Side-chain changes in a nanobody against a C-type lectin domain

The target was a C-type lectin domain-containing protein from Percomorphaceae: MCYDEDLVLVKENKTWEEALEHCRSLKEGNRYDLATLITPVDHNYARERAKHATTEEVWTGLRYLGDEWVWSAGEPVRYPDTPGCPGRRCGVLEKNSDSLFGVRDCGQRKNFFCYKEPDGG

The starting binder was a 120-residue nanobody: EVQLVESGGGLVQPGGSLTLSCAASGFSYAYILNAWYRQAPGKKRELVAGIALHGRTYYDDSVKGRFTISRDNAKNSVYLQMNSLRAEDTAVYYCARMVLDSSDKALYVWGQGTLVTVSS

Backbone model:
């Protein structure tokens, strides 16, 4: 999986859900999704590419679903809004931090990473 | 603070099987991923397998079809079933958990490691 360099930085400012739709629409139903970043090596590659972003943080596929963090890749389901909760929580790659992820309100508009999913069928 | 303790390492012949276990203790409610990494002498620590809370798994290409990650939430434990072992699988295996800190920044917490030696 590490040899696939199909990580795409999209320099458009979108909410997390709009960014997800954008990635999933690439190449007419090809398996792009918001990026899943697992290892420190993956994060380092993505951080180098994020230097070209026009926002300080870049959306990834990570989202909180009320009781657990979930990567969007491979998931068809949106969770419903929970009444009384503070804003939705989504994972970002921060340009200028060595952390693996930061957390921001999903309704903020940011650049985002799309990544071609490996086809498992 | 969460603590991770690996067990199940040892000496095994090529083609053999071994099951590694990772028991988590302490508090850890805001985590993203459980993973196994390994480090052979003179090499960088590399991902072997990961399992997200929703159940999706990730494997290094060198172990696909031979290794299986699983977890048992009731026992707060993660497992790595290793089959068809080869000499190149010899390494210290580390259990890891990607967690959020109090500033909503993600980082790995690591266990101490368990040695697996595959040798005739």
């Amino acid at each position: 999986m590490c040899y696939d360099e199909d990580l795409v930085l999209v320099k458009e400012n979108k909410t997390w859900e709009e960014a997800l739709e954008h990635c999933r629409s690439l190449k007419e139903g090809n398996r792009y999704d918001l990026a899943t970043l697992i290892t420190p090596v993956d994060h380092n590659y993505a951080r180098e590419r994020a230097k070209h972003a026009t926002t300080e943080e870049v959306w990834t596929g990570l989202r909180y679903l009320g009781d657990e963090w979930v990567w969007s890749a491979g998931e068809p389901v949106r969770y419903p809004d929970t009444p009384g909760c503070p804003g939705r929580r989504c994972g970002v790659l921060e340009k200028n931090s060595d952390s693996l992820f930061g957390v921001r309100d999903c309704g903020q508009r940011k650049n985002f990473f799309c990544y071609k999913e490996p086809d498992g069928g | 603070e969460v603590q991770l303790v690996e067990s199940g390492g040892g000496l095994v012949q090529p083609g053999g099987s071994l099951t590694l276990s990772c028991a988590a203790s302490g508090f850890s409610y805001a985590y993203i991923l459980n993973a196994w990494y390994r480090q052979a002498p003179g090499k960088k620590r590399e991902l072997v397998a990961g399992i997200a809370l929703h159940g999706r798994t990730y494997y290094d290409d060198s172990v696909k079809g031979r290794f299986t990650i699983s977890r048992d939430n009731a026992k707060n434990s993660v497992y790595l079933q290793m089959n068809s072992l080869r000499a190149e699988d010899t390494a210290v295996y580390y259990c890891a958990r990607m967690v959020l800190d109090s500033s909503d920044k993600a980082l790995y917490v690591w266990g101490q490691g368990t040695l697996v030696t595959v040798s005739s």

The target site combined hydrophobic strand residues (L62, W69, V70, W71, L100, F101, V103), a loop carrying I38, and the charged E68, E75, R89 and E94. All structures and binding outcomes here were estimated computationally, and none was measured. Numbering runs sequentially along each chain, without an antibody scheme. Each candidate changed the current lead, the best binder up to that point.

The first candidate changed A to M at position 106 in CDR3, where alanine lay against target L100 and F101 and formed backbone hydrogen bonds with them. On this prediction, the change would make binding weaker. The variant could not be placed reliably on the target. Perhaps the closely paired backbones left too little room for methionine.

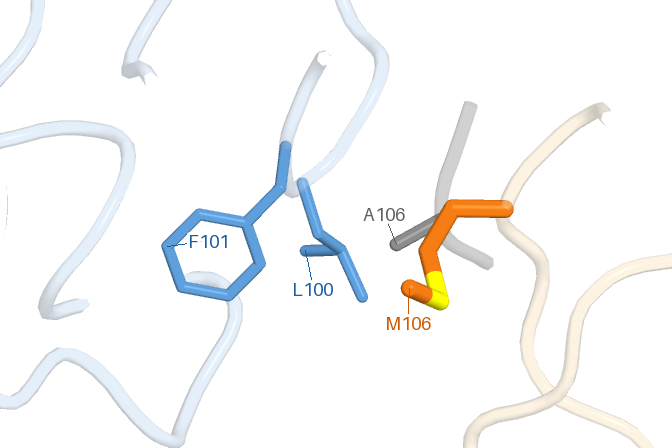
A to M at position 106, overlaid on the earlier pose, with the old side chain gray, the new one orange, and target L100 and F101 blue. Only one of the repeated predictions is pictured each time, with dashes for its possible hydrogen bonds; the text goes by what most predictions agree on, which may be fewer bonds.

Next came L to Y at position 107 in CDR3, where leucine only grazed target L100. The computed call was that binding went up, and this became the current lead. Tyrosine rested against target S99, so its broader ring may have offered a little more contact surface.

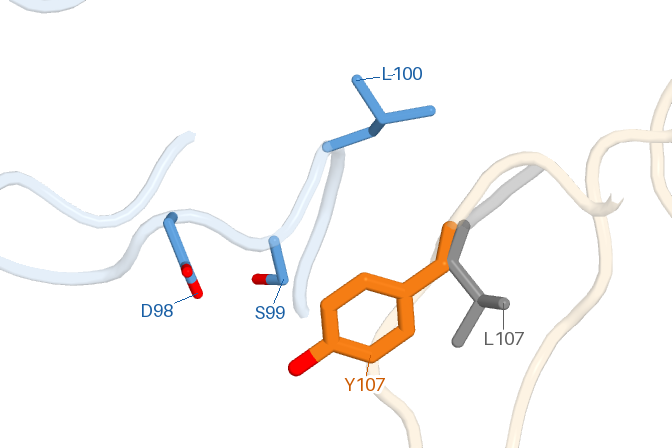
L to Y at position 107, with target D98, S99 and L100.

Another candidate combined A to E at position 30 in CDR1 with D to E at position 104 in CDR3. Alanine had brushed target W69, while aspartate had a salt bridge to target R89, plus packing and a backbone hydrogen bond with V103. Predicted binding strength seemed far higher than for the current lead, and both changes were kept. Binder E30 hydrogen-bonded to target W69, both glutamates paired with R89, and binder E104 still lay against V103. The added polar contacts plausibly explained the gain, though neither change was tested alone.

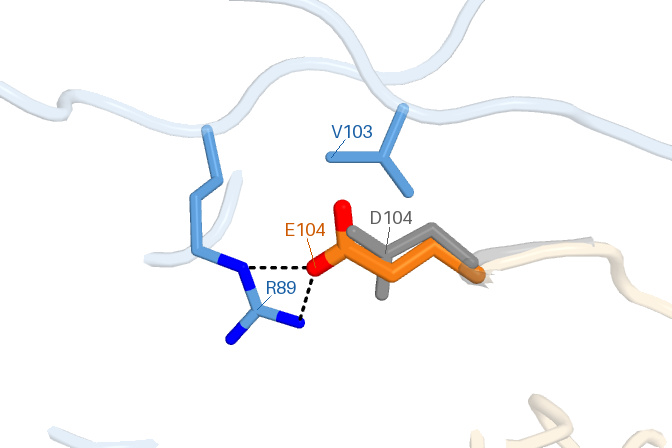
D to E at position 104, with target R89 and V103.

L to M at position 33 in CDR1 came with H to L at position 54 in CDR2. Leucine had lightly touched target I38; histidine had lain against target V70 and hydrogen-bonded to E75 and, through its backbone, E68. For this binder, the pair was predicted to hinder binding severely. No dependable complex emerged. A leucine side chain cannot hydrogen-bond to E75, a possible cause, but methionine may have contributed.

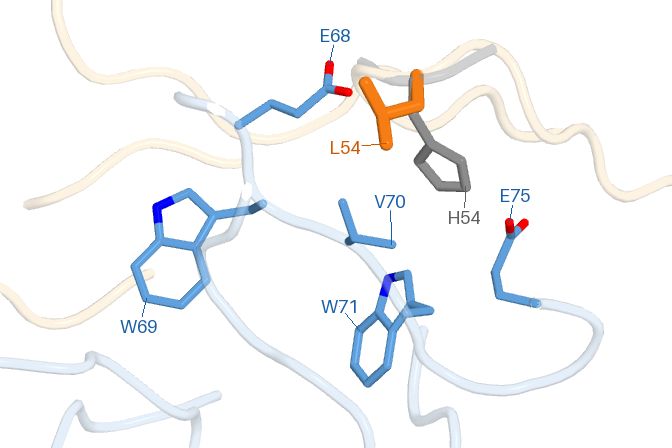
H to L at position 54, overlaid on the earlier pose, with target E68, W69, V70, W71 and E75.

I to M at position 32 altered a CDR1 residue nestled against target L62 and W69. With this change applied, binding was expected to weaken sharply. Methionine met the same residues, so the contacts did not explain the loss. Possibly the stiffer, branched isoleucine fitted this hydrophobic patch more closely.

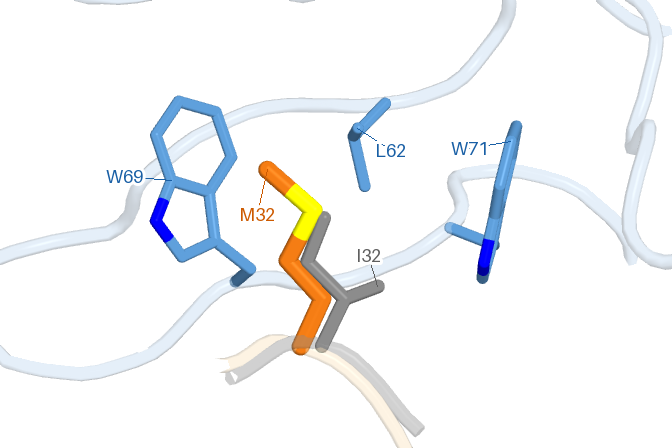
I to M at position 32, with target L62, W69 and W71.

The next candidate changed Y to S at position 58 in CDR2 and Y to F at position 108 in CDR3. Binder Y58 had leaned on target I38, while binder Y108 hydrogen-bonded to the I38 backbone and contacted target P40 and L100. The thing to know about this pair was that it greatly weakened the modelled interaction. The binder's placement became uncertain. Losing the ring at 58, the hydroxyl at 108, or both may have loosened its hold around I38.

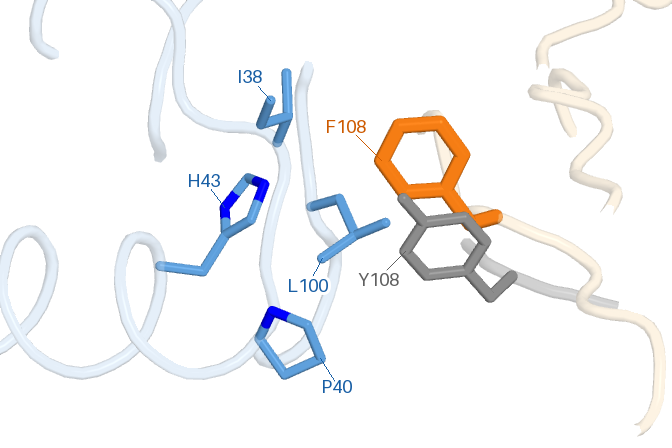
Y to F at position 108, with target I38, P40, H43 and L100.

L to G at position 53 removed a CDR2 side chain that had rested on target E68. On this prediction, the change would make binding stronger, and it joined the current lead. Glycine formed a backbone-to-backbone hydrogen bond with target W69, and binder framework residue R71 gained a salt bridge to target E68. Removing leucine probably let the loop approach the strand and freed the acid for a charged partner.

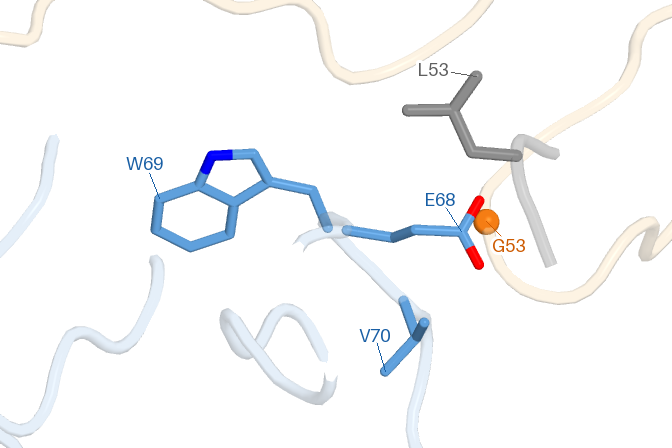
L to G at position 53, with target E68, W69 and V70.

Y to V at position 108 replaced a ring that now lay against target L100. The computed call was that binding went down. Valine scarcely reached that leucine, suggesting it was too short to cover the same surface.

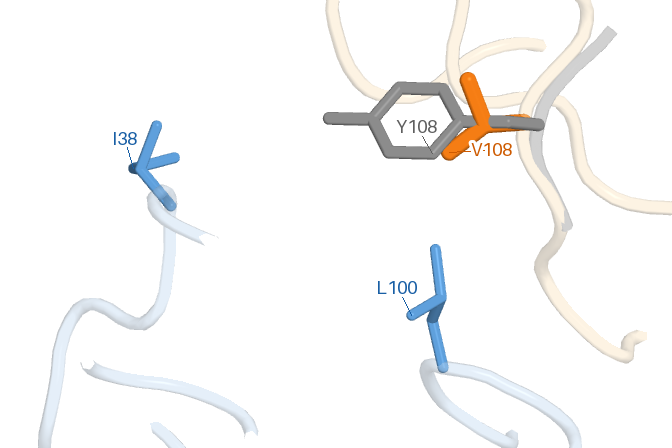
Y to V at position 108, with target I38 and L100.

A to V at position 52 in CDR2 accompanied A to I at position 106. Binder A52 had skimmed target W69 and W71; binder A106 had backbone hydrogen bonds with target L100 and F101 and sat against F101. Predicted binding strength seemed far lower than for the current lead. Valine only brushed W71, and isoleucine kept alanine's contacts, but binder L100 lost its packing with target V103, and binder K105 came near the similarly positive target R104. Extra bulk may have shifted CDR3, although the two changes could not be separated.

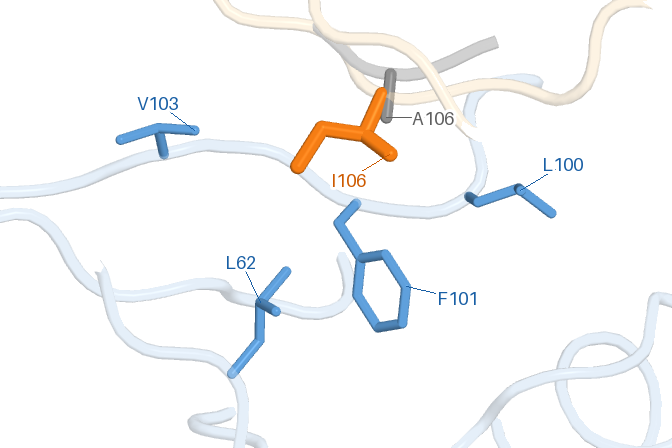
A to I at position 106, with target L62, L100, F101 and V103.

Y to F at position 31 in CDR1 was paired with T to S at position 57 in CDR2. The old residues had only glancing contacts, with target W69 and G121 respectively. For this binder, the pair was predicted to be roughly binding-neutral, and the current lead stood. Phenylalanine still grazed W69 and serine had no consistent partner, so both positions looked peripheral.

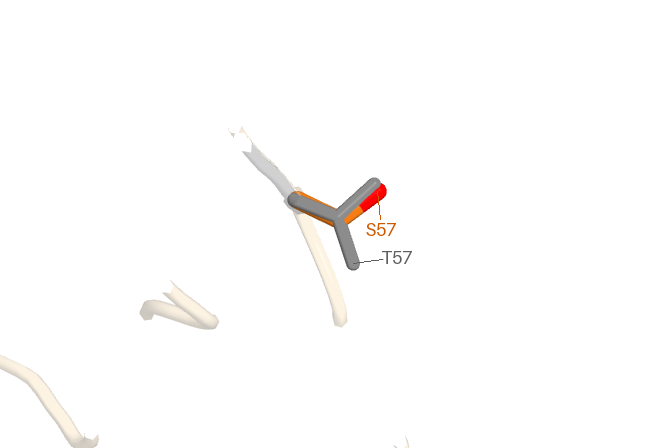
T to S at position 57, with no target residue near enough to draw.

L to I at position 33 reshaped a side chain that now sat against target I38. With this change applied, binding was expected to stay about the same, and leucine was retained. Isoleucine also met I38, suggesting that this hydrophobic contact tolerated either branching pattern.

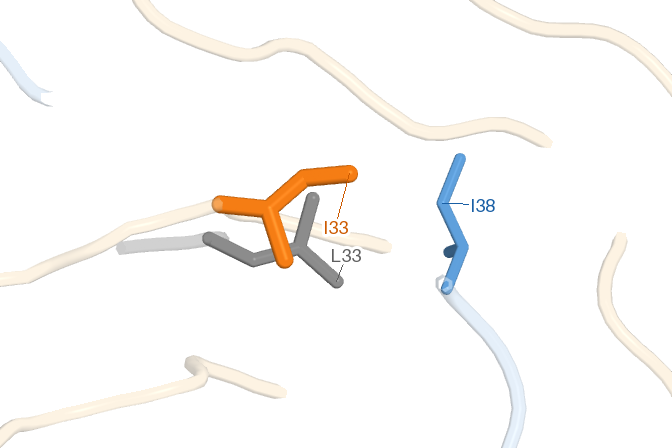
L to I at position 33, with target I38.

L to I at position 100 altered the binder's CDR3 leucine, which lay against target W69 and V103. The thing to know about this change was that it left the predicted interaction essentially alone, so it was not adopted. Isoleucine kept both contacts, and binder Y107 regained a contact with target S99. Similar hydrophobic bulk apparently sufficed.

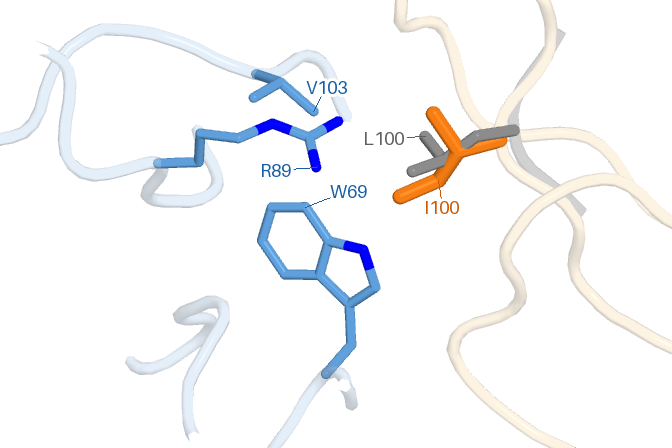
L to I at binder position 100, with target W69, R89 and V103.

L to E at position 33 and Y to R at position 108 replaced residues resting on target I38 and L100, respectively. On this prediction, the pair would make binding weaker. Yet glutamate hydrogen-bonded to target W71, while arginine bonded to the target I38 backbone and contacted P40 and L100. Drawing charged groups out of water onto a hydrophobic surface may have cost more than those bonds returned, with each change's share unknown.

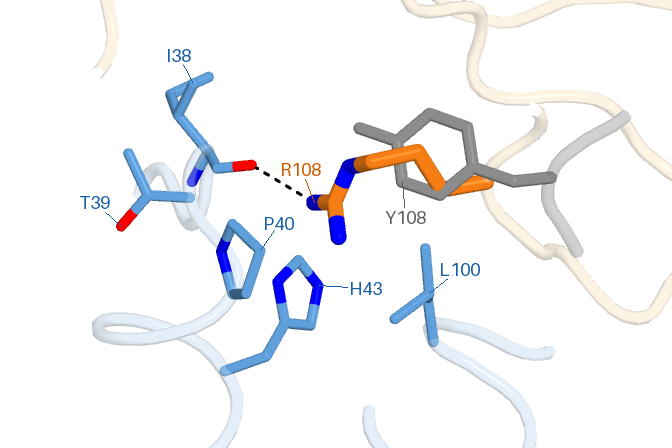
Y to R at position 108, with target I38, T39, P40, H43 and L100.

A to Y at position 52 came with Y to M at position 107. Alanine had skimmed target W69 and W71, and tyrosine now only brushed target L100. The computed call was that binding stayed about flat, and neither change was kept. The new tyrosine lay against target I38 and W71, while methionine remained marginal. Binder L47 and Y58 gained contacts with target P40 and T39, respectively, but binder R56 lost its hydrogen bond to target A73. Gains and losses may have cancelled.

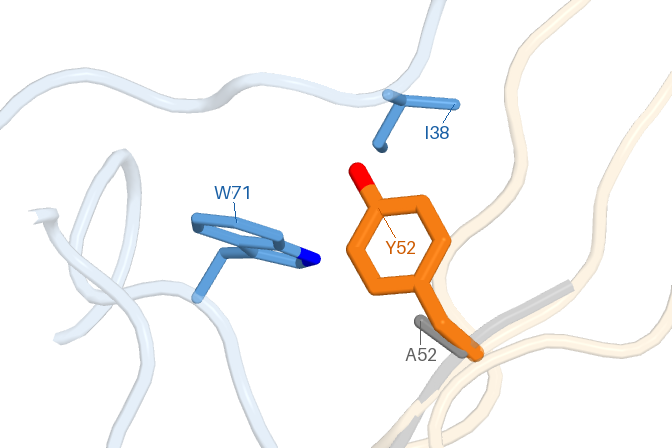
A to Y at position 52, with target I38 and W71.

R to Q at position 56 replaced the CDR2 arginine that hydrogen-bonded to the backbone of target A73. Predicted binding strength seemed about level with the current lead, which stayed in place. Glutamine contacted target V70 and W71 and hydrogen-bonded to E75 and the W71 backbone, apparently an even trade.

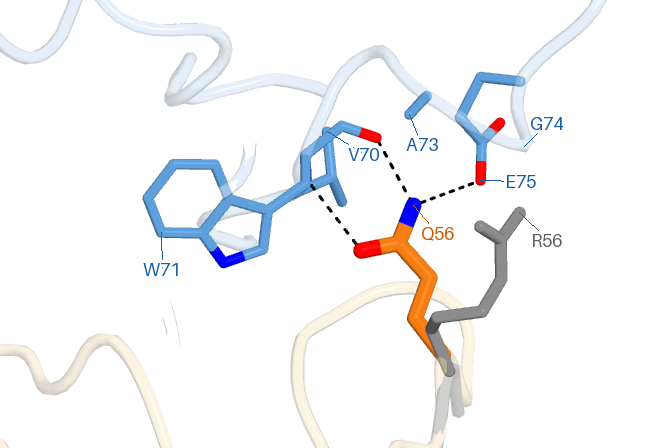
R to Q at position 56, with target V70, W71, A73, G74 and E75.

Y to I at position 58 removed a ring lying across target T36 and I38. For this binder, the change was modelled as roughly binding-neutral and was not carried forward. Isoleucine kept only the I38 contact, suggesting that hydrophobic packing there did not require a ring.

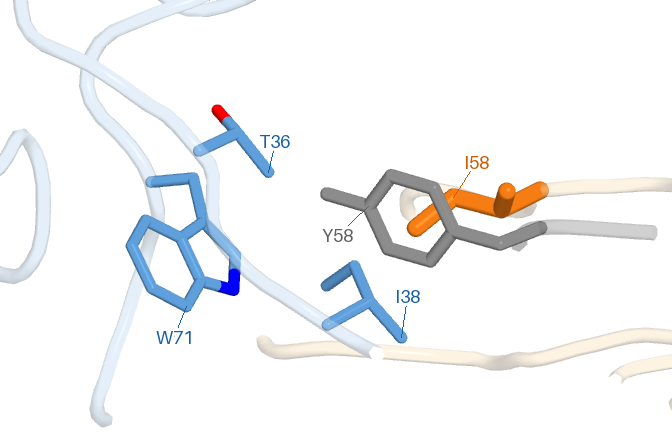
Y to I at position 58, with target T36, I38 and W71.

Y to V at position 31 shortened a side chain that hardly reached target W69. With this change applied, binding was expected to persist largely unchanged, and tyrosine stayed. Valine's contact was equally faint, consistent with a position at the edge of the interface.

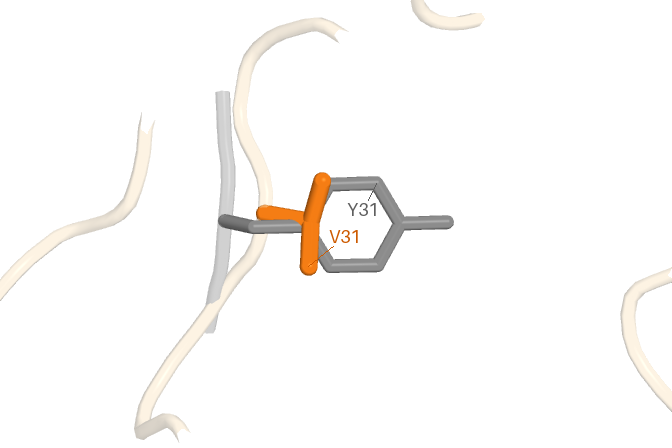
Y to V at position 31, with no target residue near enough to draw.

The best design overall carried A to E at position 30, L to G at 53, D to E at 104 and L to Y at 107. Its interface was confidently modelled, and it was predicted to bind far better than the starting nanobody.

Its sequence was: EVQLVESGGGLVQPGGSLTLSCAASGFSYEYILNAWYRQAPGKKRELVAGIAGHGRTYYDDSVKGRFTISRDNAKNSVYLQMNSLRAEDTAVYYCARMVLDSSEKAYYVWGQGTLVTVSS

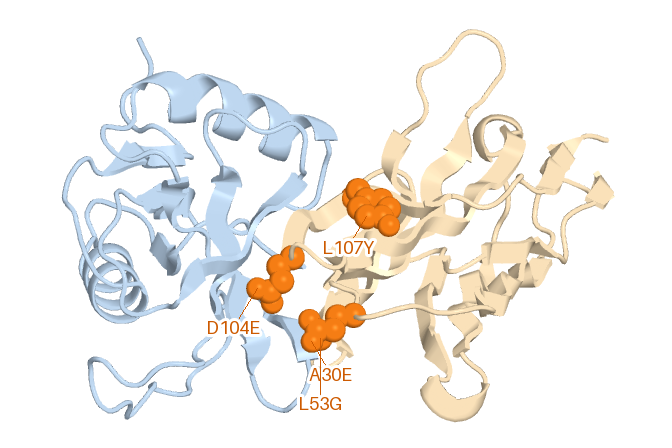
The whole final complex, with the target pale blue, the binder pale orange and side chains that differ from the start as orange spheres.

The predictions favored a binder that paired its backbone with the target's strands through small residues: glycine at 53 against target W69, and alanine at 106 against target L100 and F101. They also favored hydrophobic cover, with isoleucine at 32 on target L62 and W69, leucine or isoleucine at binder 33 and 100, tyrosine or isoleucine at 58, and tyrosine at 108. Tyrosine was preferred to leucine at 107, although its contact came and went.

Around this core, the favored design matched charges: binder E30 and E104 with target R89, binder R71 with target E68, and binder K105 with target E94, while binder H54 hydrogen-bonded to target E75. Positions 31, 56 and 57 tolerated the changes tried. The predictions argued against methionine at 32, valine at 108 and added bulk at 106, and, less certainly because the changes came in pairs, against losing the polar side chain at 54 or placing charges at 33 and 108.